The target was the preprotein translocase subunit SecB from the Terrabacteria group.

Target sequence: MDKSKQPGIRFDGIILAEENFWRDYSIPKDSKIDLHFSAENHIEGKKATVEVTSYLRLIYEEKEVLKLESKFVGFFSEIEGQENMNIEDYIKNNSVALIFPYIREHIHMITAKSGIKPIMLPPINLRAMLNTEKDKPVVK

Starting nanobody, numbered sequentially along the chain: QLQLVESGGGLVQAGGSMRLSCAASRNHVLDPMGWHRQAPGKQRELVAKILEDLTEYADSVKGRFTISRDNTKNTVYLQMNSLKVEDTAVYYCAAYSIYSDLRYWGQGTQVTVSS

The predicted pose of the binder on its target:
């Protein structure tokens, strides 16, 4: 299909707004990674903000041995005088993908600096993340 | 810590309908979430799973159950129609970690289907 149209939405910038980091002095190699994300959008006329928070923990024997919680805020605006996608639809469909690389780099950098094997988040594959084959009952 | 609270369970006659709700303690439109159930003497089994607009169902509930998520609330729903006695179980809401087998469970809500 013809792709001559471009979105009339500008990604104006991104900030790290909040962070909470702690680690135990000893982190076992077989600690499990626990990672979750949340997002909140705020639309105000022709501008929007998108807050994406990552919640990273390392868990060993049900005990938290590392915590890294980071809130990133992306800023977006409609470009005056251009053919535009609706800012609400644009934010819904695109904003997290634009913010996620910053979260990925931050987690990698902080885990590396904290003296553990750095955590590099892979590219997100939503269908692979929904895979339920491991949730089926096991027949012995 | 992420907390999940289920509601909506109870007693219903076979052929009836019931909707379960799961409220999460924070915004998390990005995490996979789902419902599992455990009947007496049985292992906990997946019922339905949702990530954004993508859904997946156990074969035993396809066409009868619908999982959905309210984008304006931190809530996931399980609409259960054409209920059978075999659907009797404790139903647990779950949230899934992206890079491990870790799962976060609510306390569960009892669903009892009488004939």
């Amino acid at each position: 299909m013809d792709k001559s149209k471009q979105p009339g939405i500008r990604f104006d910038g991104i900030i790290l707004a909040e962070e909470n980091f702690w680690r135990d002095y000893s982190i076992p190699k077989d600690s499990k990674i626990d990672l979750h994300f949340s997002a909140e959008n705020h639309i105000e006329g022709k501008k929007a903000t998108v807050e994406v928070t990552s919640y990273l923990r390392l868990i060993y024997e049900e005990k938290e041995v590392l915590k890294l919680e980071s809130k990133f805020v992306g800023f977006f605006s409609e470009i005056e005088g251009q053919e535009n996608m609706n800012i609400e639809d644009y934010i819904k469909n695109n904003s997290v993908a634009l913010i996620f690389p910053y979260i990925r780099e931050h987690i990698h950098m902080i885990t590396a600096k904290s003296g553990i094997k750095p955590i590099m988040l892979p590219p997100i594959n939503l269908r692979a993340m929904l895979n339920t084959e491991k949730d089926k009952p096991v027949v012995k | 810590q992420l907390q999940l609270v289920e509601s909506g369970g109870g007693l219903v006659q076979a052929g009836g309908s019931m909707r379960l709700s799961c409220a999460a303690s924070r915004n998390h439109v990005l995490d996979p979430m789902g419902w599992h159930r455990q009947a007496p003497g049985k292992q906990r089994e997946l019922v339905a799973k949702i990530l954004e607009d993508l859904t997946e169902y156990a074969d035993s509930v396809k066409g009868r159950f619908t999982i959905s998520r309210d984008n304006t609330k931190n809530t996931v729903y399980l609409q259960m129609n054409s209920l059978k006695v075999e659907d009797t179980a404790v139903y647990y809401c779950a949230a899934y970690s992206i890079y491990s087998d870790l799962r976060y469970w609510g306390q569960g809500t009892q669903v009892t289907v009488s004939s």

All structures and binding effects described here were computed, not measured.

The first design made the change L102I in the binder's CDR3. The starting nanobody could not be placed reliably on the target, so L102 had no assignable partners. The L102I mutant looked like a large improvement in predicted binding and became the working design. I102 lay against target K32, D34 and I59. Isoleucine branches closer to the backbone than leucine, but these contacts alone did not explain so large an effect.

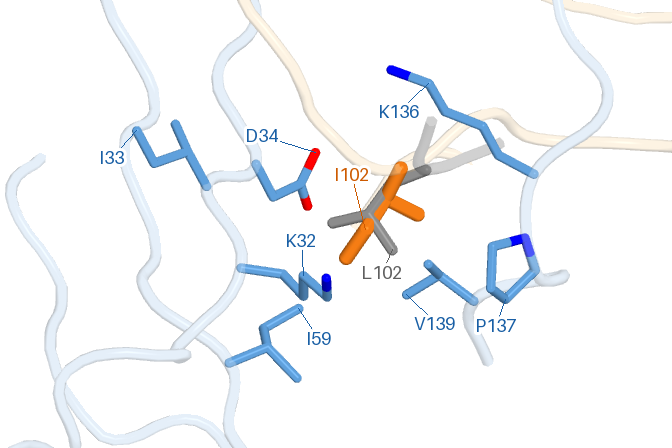
L102I beside target K32, D34 and I59, with the old side chain gray, the new one orange and target residues blue. Throughout, dashed lines are the polar contacts of just the one model drawn; some don't hold up in repeat predictions, and the text doesn't count them.

L54Q/Y99L altered two binder loops. In CDR2, L54 had rested on target helix residues L126 and R127. In CDR3, Y99 had nestled among target L35, F37, F100, L121, P122 and M129, hydrogen-bonding to the P122 backbone. Where these changes were made, predicted affinity fell sharply. No dependable binding geometry remained. Both changes plausibly gave up nonpolar contact, and leucine lacks tyrosine's hydroxyl, but their effects could not be separated.

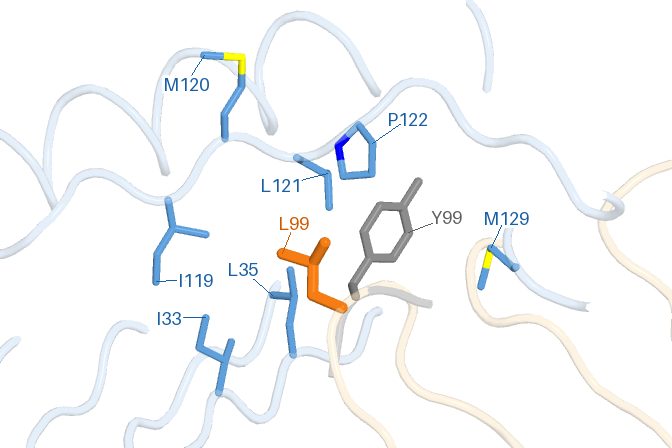
Y99L among target L35, L121, P122 and M129.

The next design carried N27M/Y96R/Y99I. In CDR1, N27 had touched target S38 and hydrogen-bonded to the A39 backbone. In CDR3, Y96 had grazed target T132, while Y99 occupied its hydrophobic site. Introducing the three changes brought a steep decline in computed binding. The binder had no reliable placement. Losing the Y99 ring was again a possible cause, though not an isolated one.

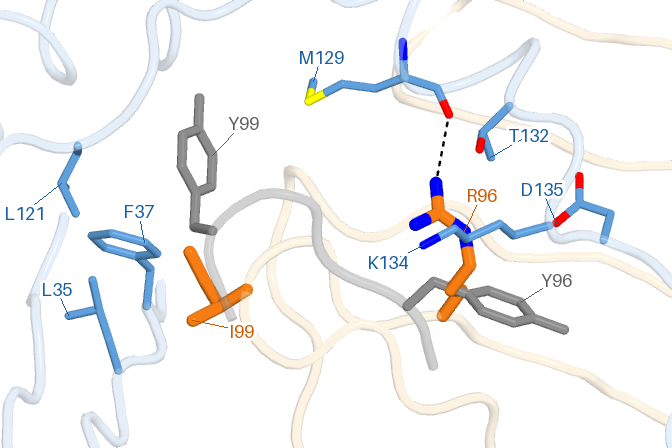
Y99I and Y96R near target L35, F37, M129 and T132.

L54Q/S100H/R103Q replaced the leucine lying on target L126 and R127, along with two CDR3 residues. Binder S100 had hydrogen-bonded to the backbone of target L35, and R103 to that of target K134. According to the prediction, this variant bound far worse than the working design. Its contacts could not be established. Histidine may have been too bulky for the serine's place, or glutamine too polar for the helix surface.

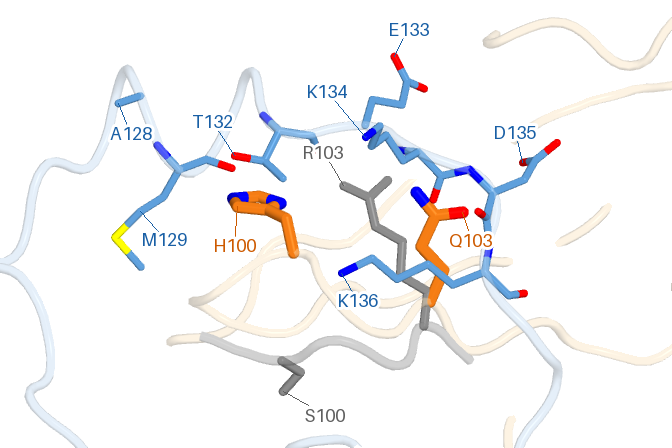
S100H and R103Q laid onto the earlier design's pose, near target M129, E133, K134 and D135.

I98F enlarged a CDR3 side chain that had leaned on target M129. In the model, the mutant looked like a step backward. F98 reached target L35, F37, I124 and M129 and formed a backbone hydrogen bond with L35. However, binder V29 lost its contacts with target F37 and S38, including a backbone hydrogen bond. In this setting, the ring seemed to be accommodated at CDR1's expense.

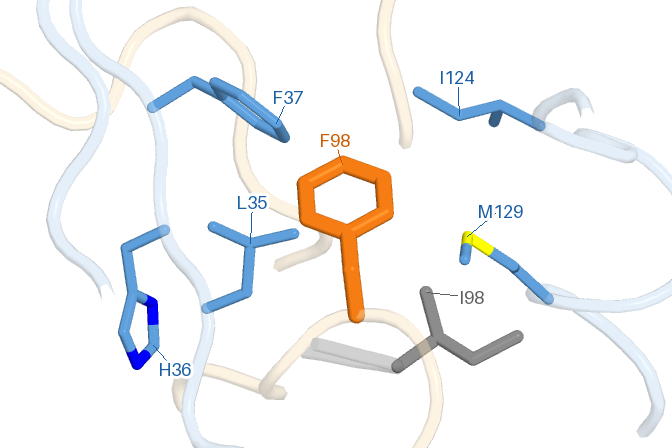
I98F among target L35, F37, I124 and M129, with the old binder laid onto the new pose.

In L51V/Y96T/R103E, the CDR2 residue L51 had contacted target L126, M129 and L130. Binder Y96 had brushed target T132, and R103 had bonded to the target's K134 backbone. With these changes, predicted affinity was roughly preserved, and the working design stayed as it was. V51 kept target L126 and L130, while T96 and E103 found no lasting partners. The lost contacts were perhaps peripheral, or offset by binder L54 reaching target L130.

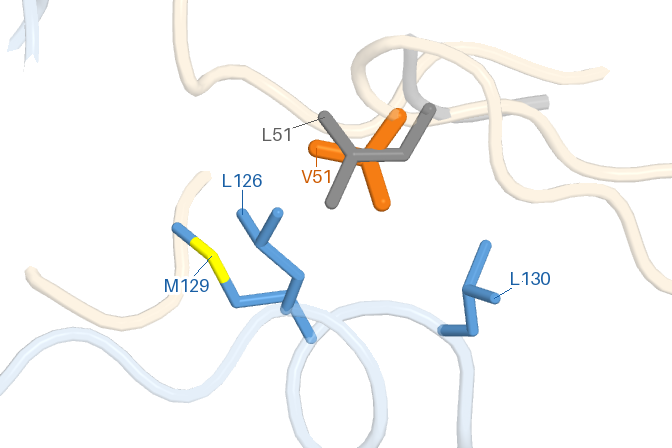
L51V beside target L126, M129 and L130.

H28Y changed a CDR1 histidine that had only skimmed target F37 and S38. Introducing it improved computed binding, and it joined the working design. Y28 lay against target strand residues H36, F37 and Y55, and binder Y96 gained a hydrogen bond to target D135. Fuller aromatic packing may have outweighed the contacts lost by binder R26 and N27.

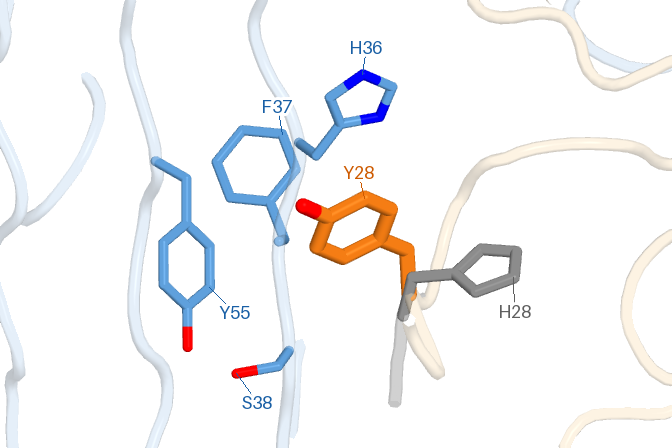
H28Y with target H36, F37, S38 and Y55.

Y28F/R103Y/Y104F changed that tyrosine and two CDR3 residues. R103 had bonded to the backbone of target K134 and formed a salt bridge with D135, while binder Y104 had hydrogen-bonded to target D34 and R57. The variant was predicted to bind worse than the working design. F28 only grazed target H36 and F37, Y103 bonded to target E133, and F104 had no stable partner. The two lost hydroxyls may have helped seat their rings, although neither was removed alone.

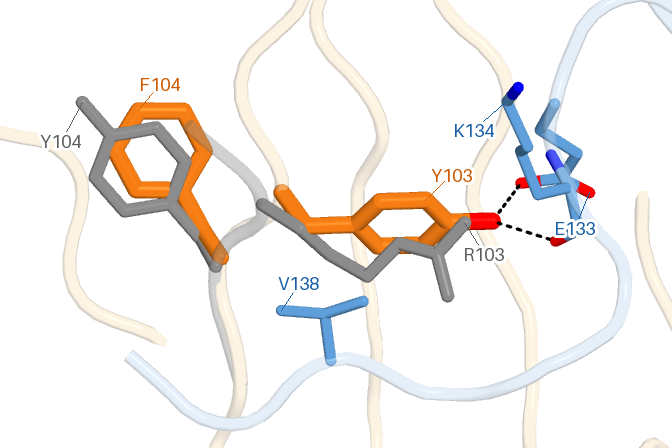
R103Y and Y104F with target E133, K134 and V138, the old binder laid onto the new pose.

L30V/L54Y/D101F spanned all three loops. L30 had contacted target F37, I124 and M129, and L54 target L126 and R127. Binder D101 had touched target K32 and hydrogen-bonded to the I33 backbone through both its main chain and side chain. Computationally, the mutant looked like a large step backward. No trustworthy complex emerged. Phenylalanine cannot supply aspartate's side-chain hydrogen bond, though resizing either leucine could also have spoiled the fit.

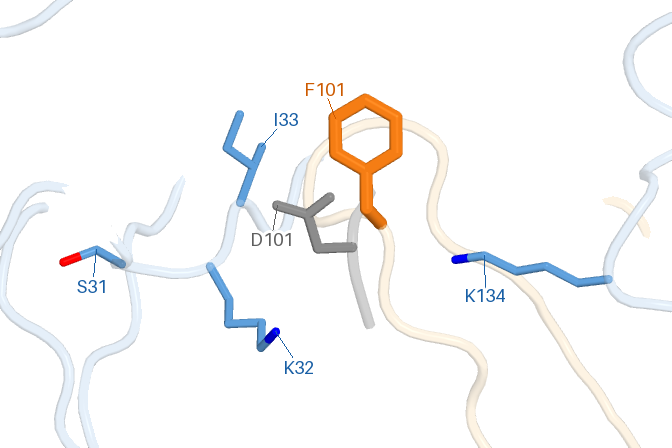
D101F laid onto the earlier design's pose, near target S31, K32, I33 and K134.

D31Q/P32Y/Y96W followed. In CDR1, D31 had hydrogen-bonded to target H36 and P32 had touched target L130, while in CDR3, Y96 had bonded to target D135. Where these changes were made, predicted affinity climbed, and all three were carried forward. Y32 lay on target M129 and L130 and hydrogen-bonded to their backbones, whereas Q31 and W96 made only glancing contacts. Better coverage of the target helix was a plausible reason, but the gain belonged to the set.

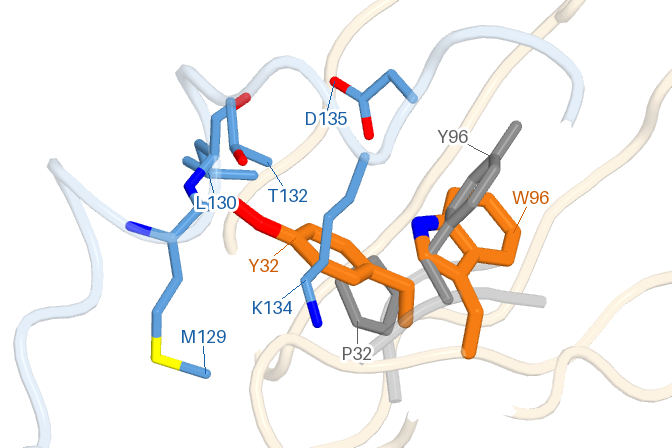
P32Y and Y96W near target M129, L130, K134 and D135.

R103E alone reversed the charge of the binder residue that had bonded to the backbone of target K134. Introducing it produced no real shift in modelled binding, and it was not kept. E103 brushed target P137 and V138, while binder Y32 and W96 picked up contacts with target D135. This end of the target appeared to accept alternative arrangements.

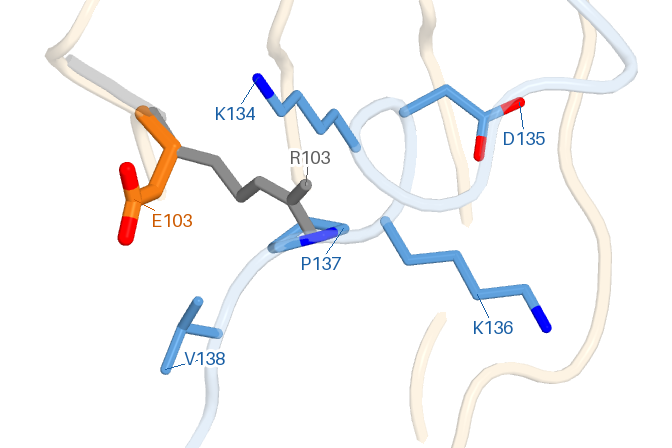
R103E beside target K134, D135, P137 and V138.

In R26Y/S100D, the CDR1 residue R26 had touched target S38 and hydrogen-bonded to Y55. Binder S100 had bonded to the backbones of target I33 and L35. By the prediction, the variant bound far worse than the working design. Y26 held no persistent contact, and D100 sat near the like-charged target D135. Repulsion and lost hydrogen bonds may both have contributed.

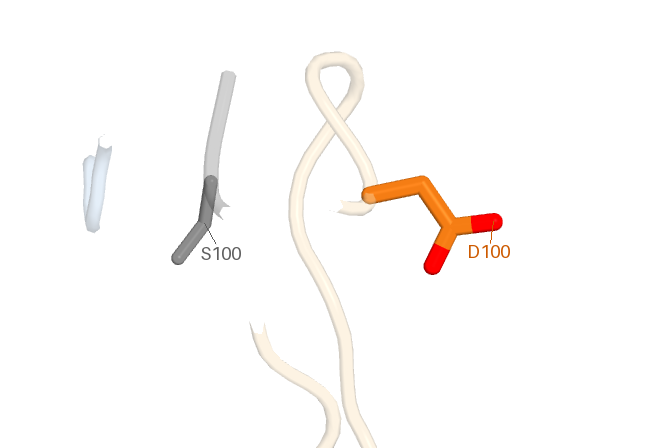
S100D, with the old binder laid onto the new pose and no target residue near enough to draw.

Q31M/Y32F revisited CDR1, where Q31 had skimmed target L35 and H36, and Y32 had bonded to the backbones of target M129 and L130. The mutant looked like an improvement in predicted binding and became the working design. M31 settled against target H36, and F32 against target L130 and E133. The tyrosine's hydrogen bonds were apparently dispensable in this pair, perhaps because less polar side chains shed water more easily on binding.

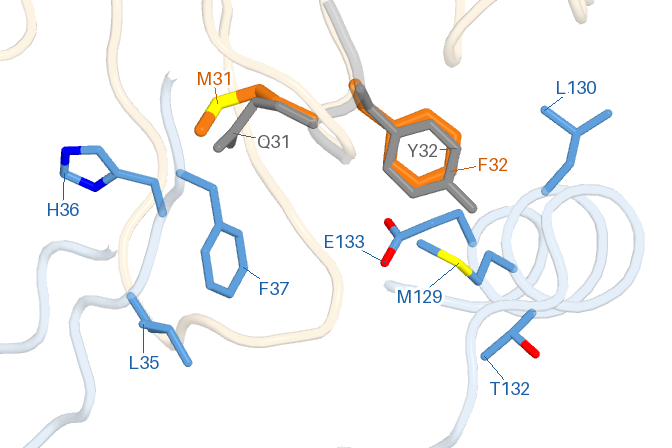
Q31M and Y32F near target H36, M129, L130 and E133.

I98F was then made in this newer background, where I98 still rested on target M129. Predicted affinity was essentially preserved, and isoleucine was retained. F98 contacted only target M129, and binder V29 kept its contacts. The ring's earlier cost therefore seemed to depend on the surrounding residues.

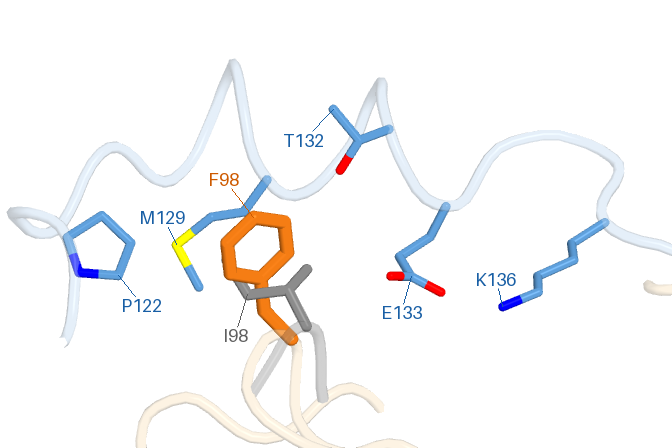
I98F near target P122, M129, T132 and E133.

I102L restored the starting residue where I102 had touched target D34 and I59. Introducing it gave no appreciable shift in computed binding, and it was not adopted. L102 lay against target K32 and D34. The changes accumulated elsewhere may have made the interface less sensitive to side-chain shape here.

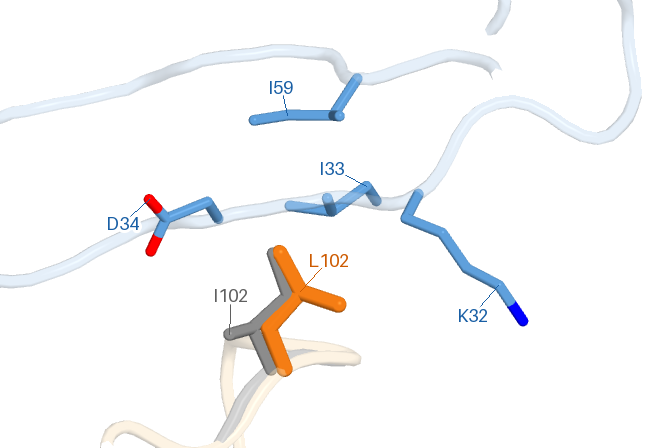
I102L beside target K32, I33, D34 and I59.

The best design overall carried H28Y/D31M/P32F/Y96W/L102I and was predicted to bind far better than the starting nanobody.

Final sequence: QLQLVESGGGLVQAGGSMRLSCAASRNYVLMFMGWHRQAPGKQRELVAKILEDLTEYADSVKGRFTISRDNTKNTVYLQMNSLKVEDTAVYYCAAWSIYSDIRYWGQGTQVTVSS

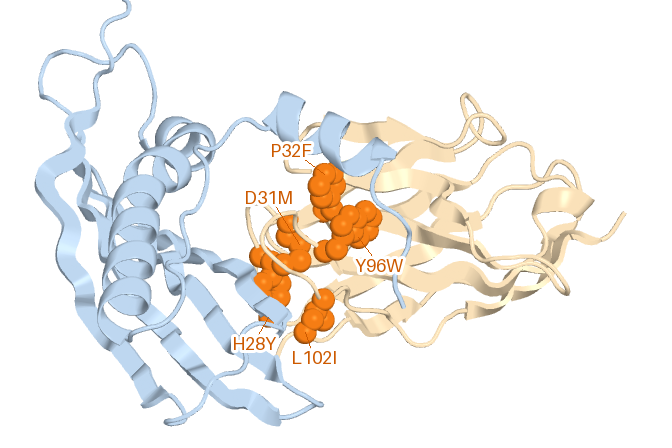
The final complex, with the target pale blue, the binder pale orange and side chains that differ from the start as orange spheres.

The predictions favored a binder that paired with the target's strand backbone while covering the neighboring hydrophobic surface. Binder N27, V29 and D101 made main-chain hydrogen bonds to target A39, F37 and I33, respectively, and the small, polar S97 and S100 bonded to the backbone of target L35. The aromatic Y99 filled the site around target L35, F37 and F100, with binder L30 also reaching F100. Binder leucines 51 and 54 covered the target helix around L126.

Around this core, the predictions favored tyrosine at binder position 28, methionine and phenylalanine together at 31 and 32, and a tyrosine at 104 able to bond to target D34. Position 102 suited an aliphatic residue, with isoleucine's advantage depending on context, while 103 tolerated charge reversal. They gave no reason to enlarge I98. They disfavored designs with an aliphatic residue at 99, histidine or aspartate at 100, phenylalanine at 101, or glutamine or tyrosine at 54, although each of these was tested only alongside other changes.